# Fitting a minibinder to 2-C-methyl-D-erythritol 2,4-cyclodiphosphate synthase

The starting design is a 67-residue minibinder that lays three strands across a largely helical patch of its target, 2-C-methyl-D-erythritol 2,4-cyclodiphosphate synthase from Shewanella oneidensis. Every structure and binding effect described here is computed, not measured.

Target sequence: MKIRIGHGFDVHKFGEPRPLILCGVEVPYETGLVAHSDGDVVLHAISDAILGAMALGDIGKHFPDTDAAYKGADSRVLLRHCYALAKAKGFELGNLDVTIIAQAPKMAPHIEDMRQVLAADLNADVADINVKATTTEKLGFTGRKEGIAVEAVVLLSRQ

Starting binder: RNEERREELNIMIFHLDEGDDEFYVVSFFLKDKNGKTHIIAIRVGKDEDPKKEGEKAADKAEEELYQ

Structure prediction before any mutation:
């Protein structure tokens, strides 16, 4: 058995008049995130973690924002393709741990839905997927409600 | 054009060159009867046609899901 770890980190600022989509879930809020895709900063961090575990770079290498084919793209589709690259090398999900760093909106009512989306997209047991949220105590750009930061850690394994 | 982009994003071909190992990955999704999405990834040798091999794999997977 071979194991690999990956880490992803992504930040998006608020400011677009669109739904706030986080981990494939629409979260009620007054504004969405600025992005070239659908703005799902959570799925972008997870995608980067998967690519990092495979030493395949980051989401920008595979889905450049200069390519019109990816403008407005559904981040769940991008996530599934990143996981497909790991699967092509014989790897599957061991576990996934996600931290959403935001002052607002509250994430707690949405966490279970987020876990179900990830389980479906990664063909995984929901027990292997954790999503958690924290503030930065009103400090910094997250504390000023300027954007959302996300960290993701993934373990992939191959028999 | 939007429909074409969505179709293109549902099937993707990645060219991977990892020094000693060069190949394609063809990645696509199919929904089964229950609405569950299956992620299918095939590895295609650098000297093979990834579009042709991907189409073969998609046809086979679709037949298996339809039965």
């Amino acid at each position: 058995m071979k194991i690999r770890i990956g880490h992803g980190f992504d930040v998006h600022k608020f400011g677009e008049p669109r739904p706030l989509i986080l981990c494939g879930v629409e979260v009620p809020y007054e504004t969405g995130l600025v992005a070239h895709s659908d703005g799902d900063v959570v799925l972008h961090a997870i995608s980067d973690a998967i690519l990092g575990a495979m030493a395949l770079g980051d989401i920008g290498k595979h889905f450049p924002d200069t390519d019109a084919a990816y403008k407005g793209a559904d981040s769940r589709v991008l996530l599934r393709h990143c996981y497909a690259l790991a699967k092509a090398k014989g790897f599957e999900l061991g576990n996934l741990d996600v931290t959403i760093i935001a002052q607002a909106p509250k994430m707690a009512p949405h966490i279970e839905d987020m876990r179900q989306v990830l389980a479906a997209d990664l063909n995984a047991d929901v027990a292997d997927i954790n999503v958690k949220a924290t503030t930065t105590e009103k400090l910094g750009f997250t504390g000023r409600k300027e954007g959302i930061a996300v960290e993701a850690v993934v373990l992939l394994s191959r028999q | 054009r939007n429909e074409e982009r969505r179709e293109e994003l549902n099937i993707m071909i990645f060219h991977l060159d990892e020094g000693d190992d060069e190949f394609y990955v063809v990645s696509f999704f199919l929904k089964d009867k229950n609405g569950k999405t299956h992620i299918i990834a095939i590895r295609v040798g650098k000297d093979e046609d990834p579009k042709k091999e991907g189409e073969k794999a998609a046809d086979k997977a679709e037949e298996e899901l339809y039965q």

The binder's L9, M12, F14, S27 and F29 gather around target H81. Binder V25, I39 and A41 cover neighboring parts of the same helix, L16 meets target L56, and E18 forms a salt bridge with target K89. Each round modifies the best design so far, the incumbent, and only improvements carry forward.

Round 1. F29->I yields a binder predicted to be looser. On the second strand, F29 rests against target V77, R80 and H81. The variant has no reliable pose, so lost aromatic surface is only a possible cause.

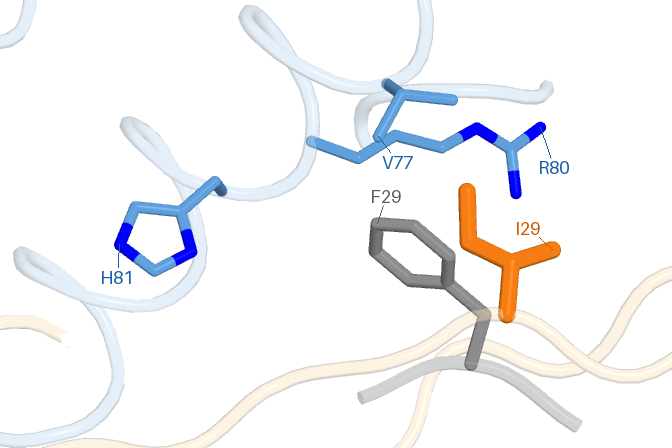
F29->I beside target V77, R80 and H81, with the old side chain gray, the new one orange and target residues blue. The close-ups each come from a single predicted structure, whose polar contacts are dashed; the text follows the consensus of the predictions, so the two can differ.

Round 2. The modeled complex suggests that S27->T leaves binding about the same. Either hydroxyl on this second-strand site hydrogen-bonds to target H81, while packing shifts from H81 to target A84. Contacts elsewhere come and go, and serine stays.

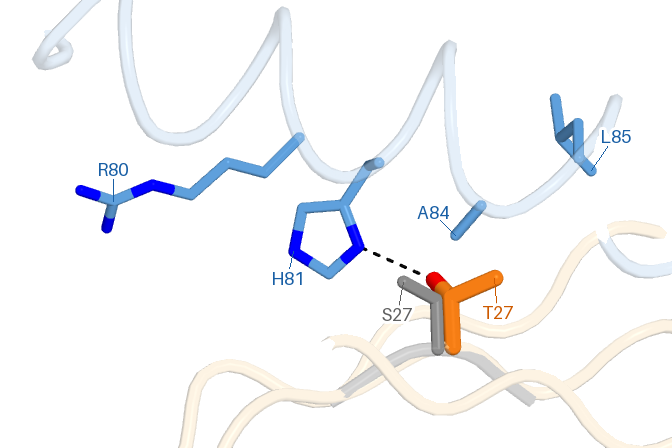
S27->T with target R80, H81, A84 and L85.

Round 3. R43->I makes predicted binding much weaker. The third-strand arginine only grazes target A88, and the variant cannot be placed confidently, so contacts do not explain the drop.

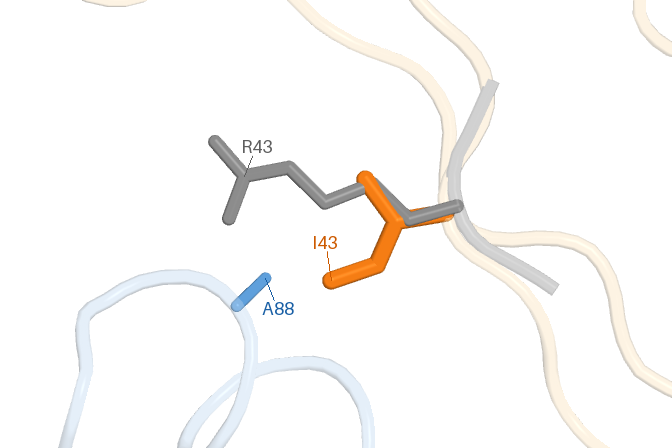
R43->I near target A88, with the old binder laid onto the new pose.

Round 4. The variant with F23->Y and F29->V shows reduced binding in the model. On the second strand, F23 only brushes target K89, while F29 covers target V77, R80 and H81. Valine may be too small for that patch, though no dependable pose confirms it.

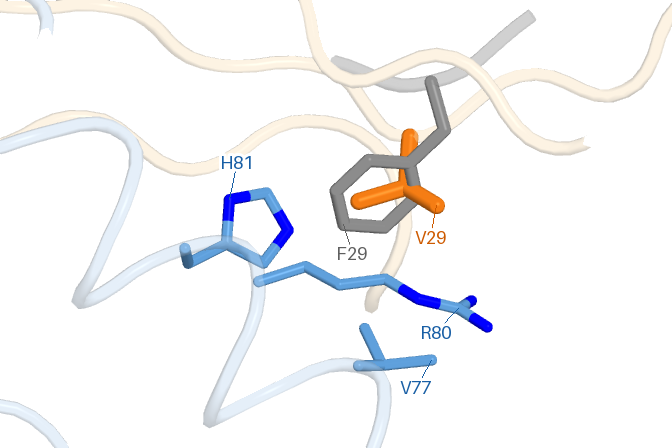
F29->V with target V77, R80 and H81.

Round 5. With F23->Y and F29->I, predicted binding goes up, and the pair enters the incumbent. I29 retains target V77, R80 and H81, and Y23 still only brushes target K89. Comparison with round 1 shows that tyrosine helps alongside I29, for reasons the contacts leave open. Comparison with round 4 favors isoleucine over valine, perhaps for its extra reach.

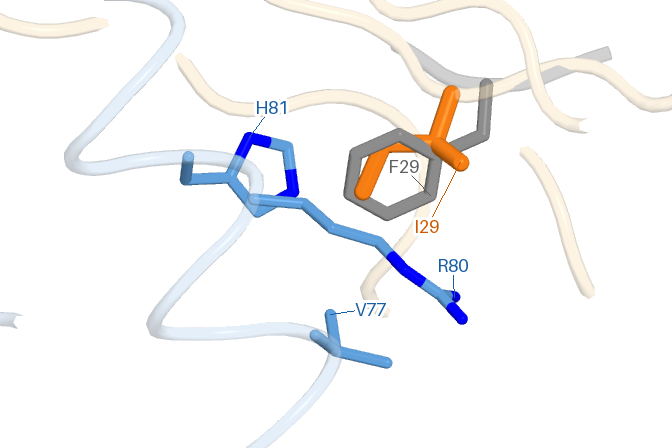
F29->I with target V77, R80 and H81.

Round 6. Judged against the incumbent, the M12->Q variant's predicted hold is looser. First-strand M12 lies against target F63 and H81. No clear pose emerges for glutamine, whose polar amide plausibly suits those rings less well.

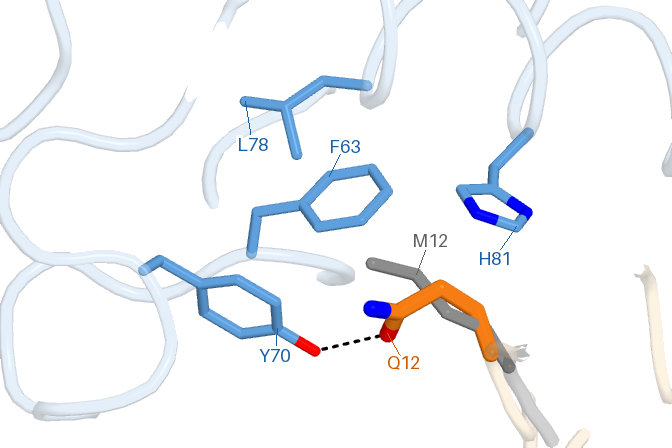
M12->Q among target F63, Y70, L78 and H81.

Round 7. Applying F14->L and I29->Y yields a far looser binder in the prediction. First-strand F14 contacts target F63, H81 and L85, and I29 meets target V77, R80 and H81. Leucine may underfill one site or tyrosine crowd the other, but the variant lacks a trustworthy pose and neither substitution is tested alone.

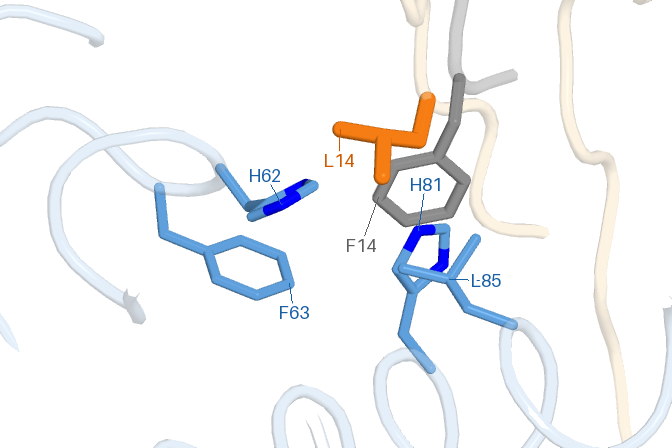
F14->L among target H62, F63, H81 and L85.

Round 8. The modeled complex suggests that T37->I loosens binding. Both side chains lean on target R80 from the third strand, and binder N10 gains a contact with target H81. Nothing in those contacts accounts for the loss.

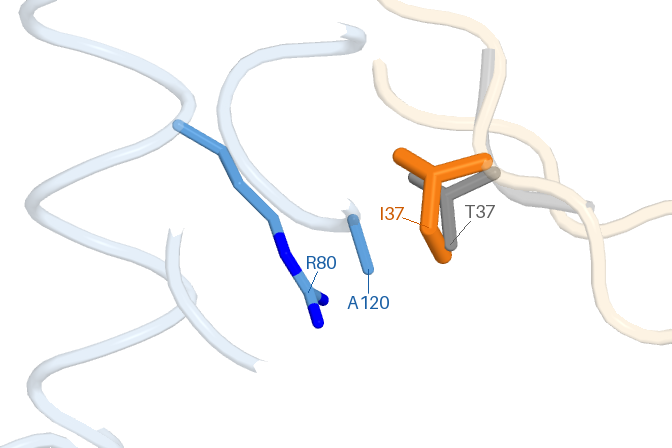
T37->I with target R80 and A120.

Round 9. I40->Y makes predicted binding stronger and is kept. This third-strand position goes from no stable target contact to a glancing one with target A84. The benefit may be indirect, perhaps through the binder's own packing.

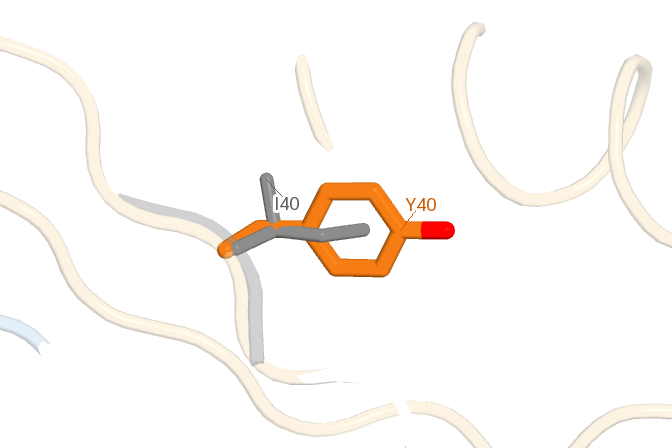
I40->Y, with no target residue near enough to draw.

Round 10. The E18->D variant shows reduced computed binding. The first-strand salt bridge to target K89 survives, but binder L16 leaves target L56, while binder R5 gains contacts with target A68 and K71. The shorter acid may keep its partner at the expense of nearby packing.

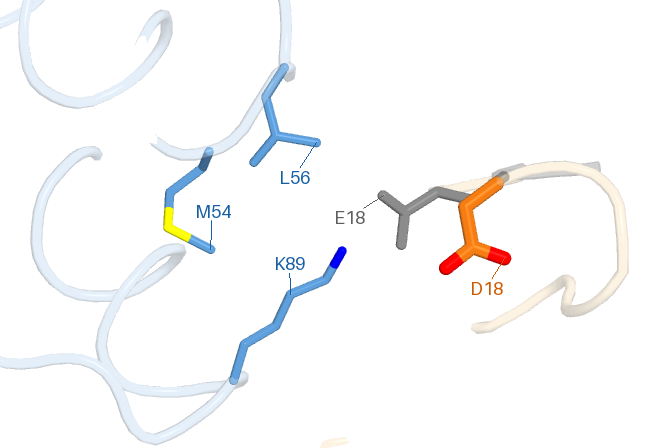
E18->D with target M54, L56 and K89.

Round 11. With F14->M and E18->I, predicted binding goes down sharply. The pair removes both the ring facing target F63, H81 and L85 and the charge paired with target K89. Either loss could matter, and the resulting pose is too uncertain to read.

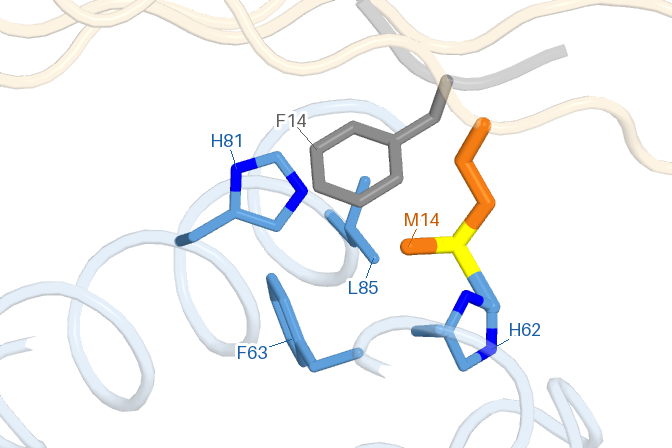
F14->M among target H62, F63, H81 and L85.

Round 12. Against the incumbent, the variant with E3->Q and A41->L has a far looser modeled hold. E3, in the first helix, has no lasting target contact, whereas third-strand A41 fits against target A84 and A88. Leucine could overfill that space, but there is no convincing pose, and a role for E3->Q cannot be excluded.

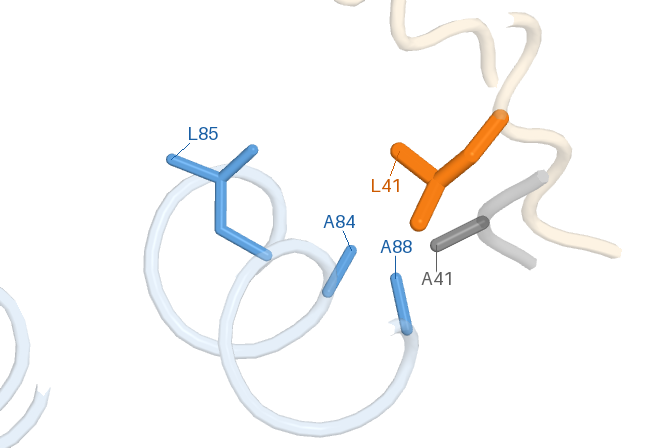
A41->L facing target A84, L85 and A88.

Round 13. T37->I, applied to this incumbent, yields a binder predicted to be tighter, and it carries forward. Position 37 again touches target R80 before and after. Only Y40 distinguishes this background from round 8, so the effect may depend on that substitution, although the contacts do not show how.

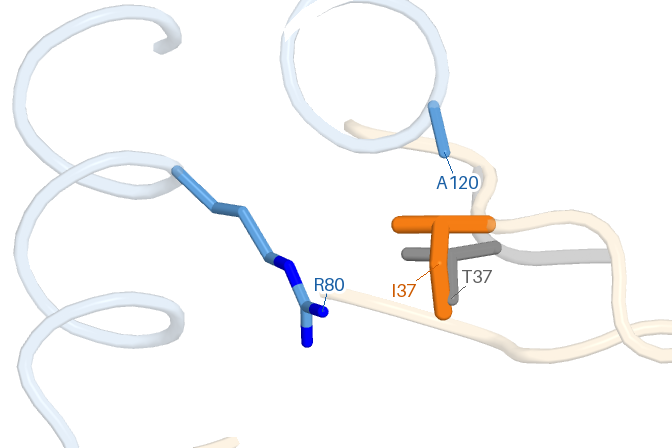
T37->I beside target R80 and A120.

Round 14. The modeled complex suggests that Y23->F with I29->F greatly loosens binding. Position 23 still skims target K89, and F29 adds target V77 to its contacts with R80 and H81. Other contacts appear too, though binder F14 loses one it had acquired with target H62. The result agrees with round 5, and shows that added contacts need not mean a better design.

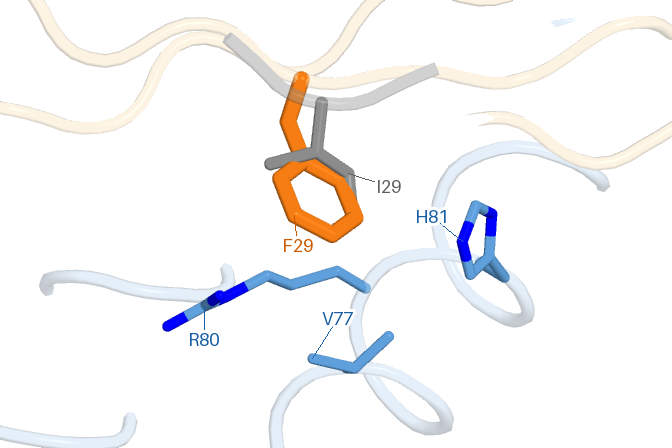
I29->F with target V77, R80 and H81.

Round 15. R5->E makes predicted binding no different to speak of, so arginine stays. From the first helix, R5 hydrogen-bonds to the backbone of target A68, A69 and K71, while glutamate makes no persistent contact. Those bonds appear dispensable, perhaps because water can replace them.

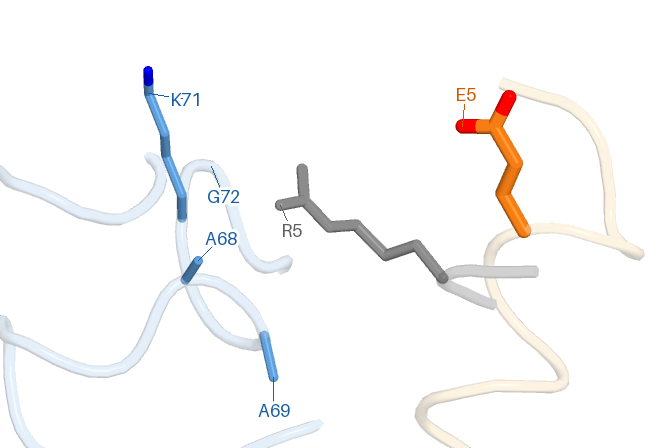
R5->E near target A68, A69, K71 and G72.

Round 16. The variant with L9->D and M12->W shows greatly reduced binding in the model. First-helix L9 packs against target Y70 and makes a backbone hydrogen bond to target H81, whereas D9 hardly reaches H81. W12 keeps target F63 and H81, adding V77, L78 and a hydrogen bond to H81. Putting a charge in leucine's place may outweigh those gains, or tryptophan's bulk may itself be costly.

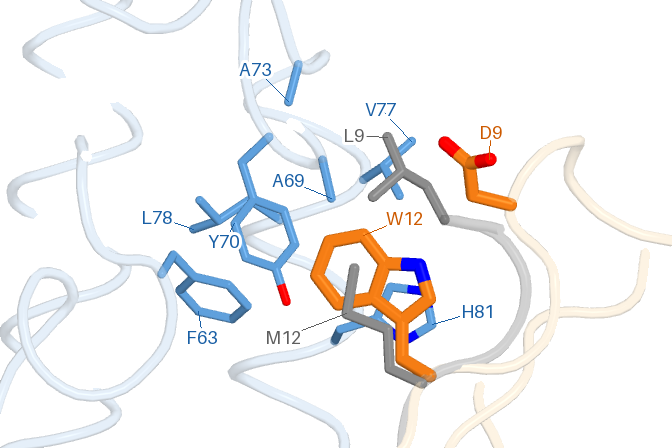
M12->W and L9->D among target F63, A69, Y70, A73, V77, L78 and H81.

Round 17. Judged against the incumbent, the I11->A variant's predicted hold is far looser. Either first-strand residue makes only marginal contact with target H81. Yet despite some gains elsewhere, binder F14 loses target H62, and binder I39 loses target A84 and K87. Isoleucine may brace the sheet that presents these side chains.

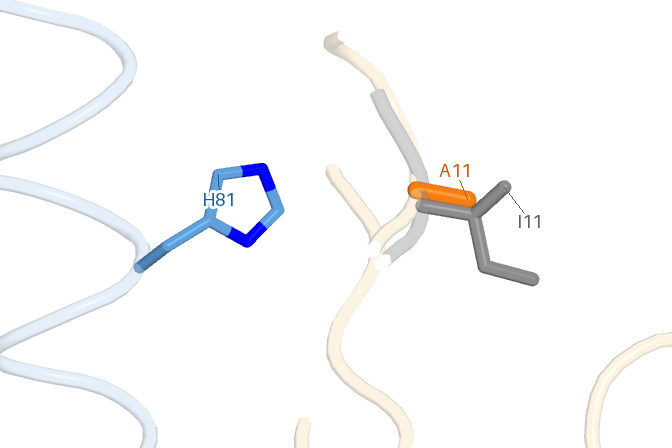
I11->A near target H81.

The best design is the incumbent from round 13, carrying F23->Y, F29->I, T37->I and I40->Y. It is predicted to bind far better than the start, with moderate confidence in its interface.

Final binder: RNEERREELNIMIFHLDEGDDEYYVVSFILKDKNGKIHIYAIRVGKDEDPKKEGEKAADKAEEELYQ

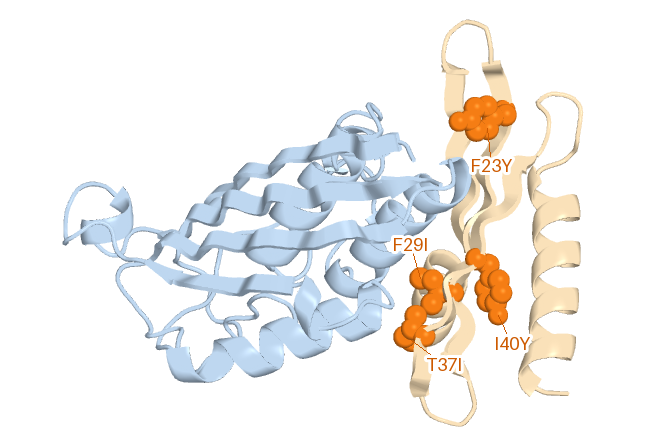
The final complex, with the target pale blue, the binder pale orange and side chains that differ from the start as orange spheres.

The predictions favor a mostly hydrophobic surface around target H81. The binder supplies leucine at 9 against target Y70, methionine at 12 and phenylalanine at 14 against target F63, and a small hydroxyl side chain at 27 to hydrogen-bond with H81. Binder isoleucines at 29, 37 and 39 meet target R80, while compact V25 and A41 face target A88. Binder L16 covers target L56, and glutamate at 18 suits target K89 better than aspartate does.

They also favor residues that scarcely touch the target: binder I11, Y40, R43 and Y23 paired with I29. I37 helps only in the design that has Y40, while the charge at position 5 seems to matter little. The predictions argue against shrinking I11 or E18, making M12 polar, or trading R43 for isoleucine. On the weaker evidence of paired substitutions, they also discourage charge at 9, losing the ring at 14 and adding bulk at 41.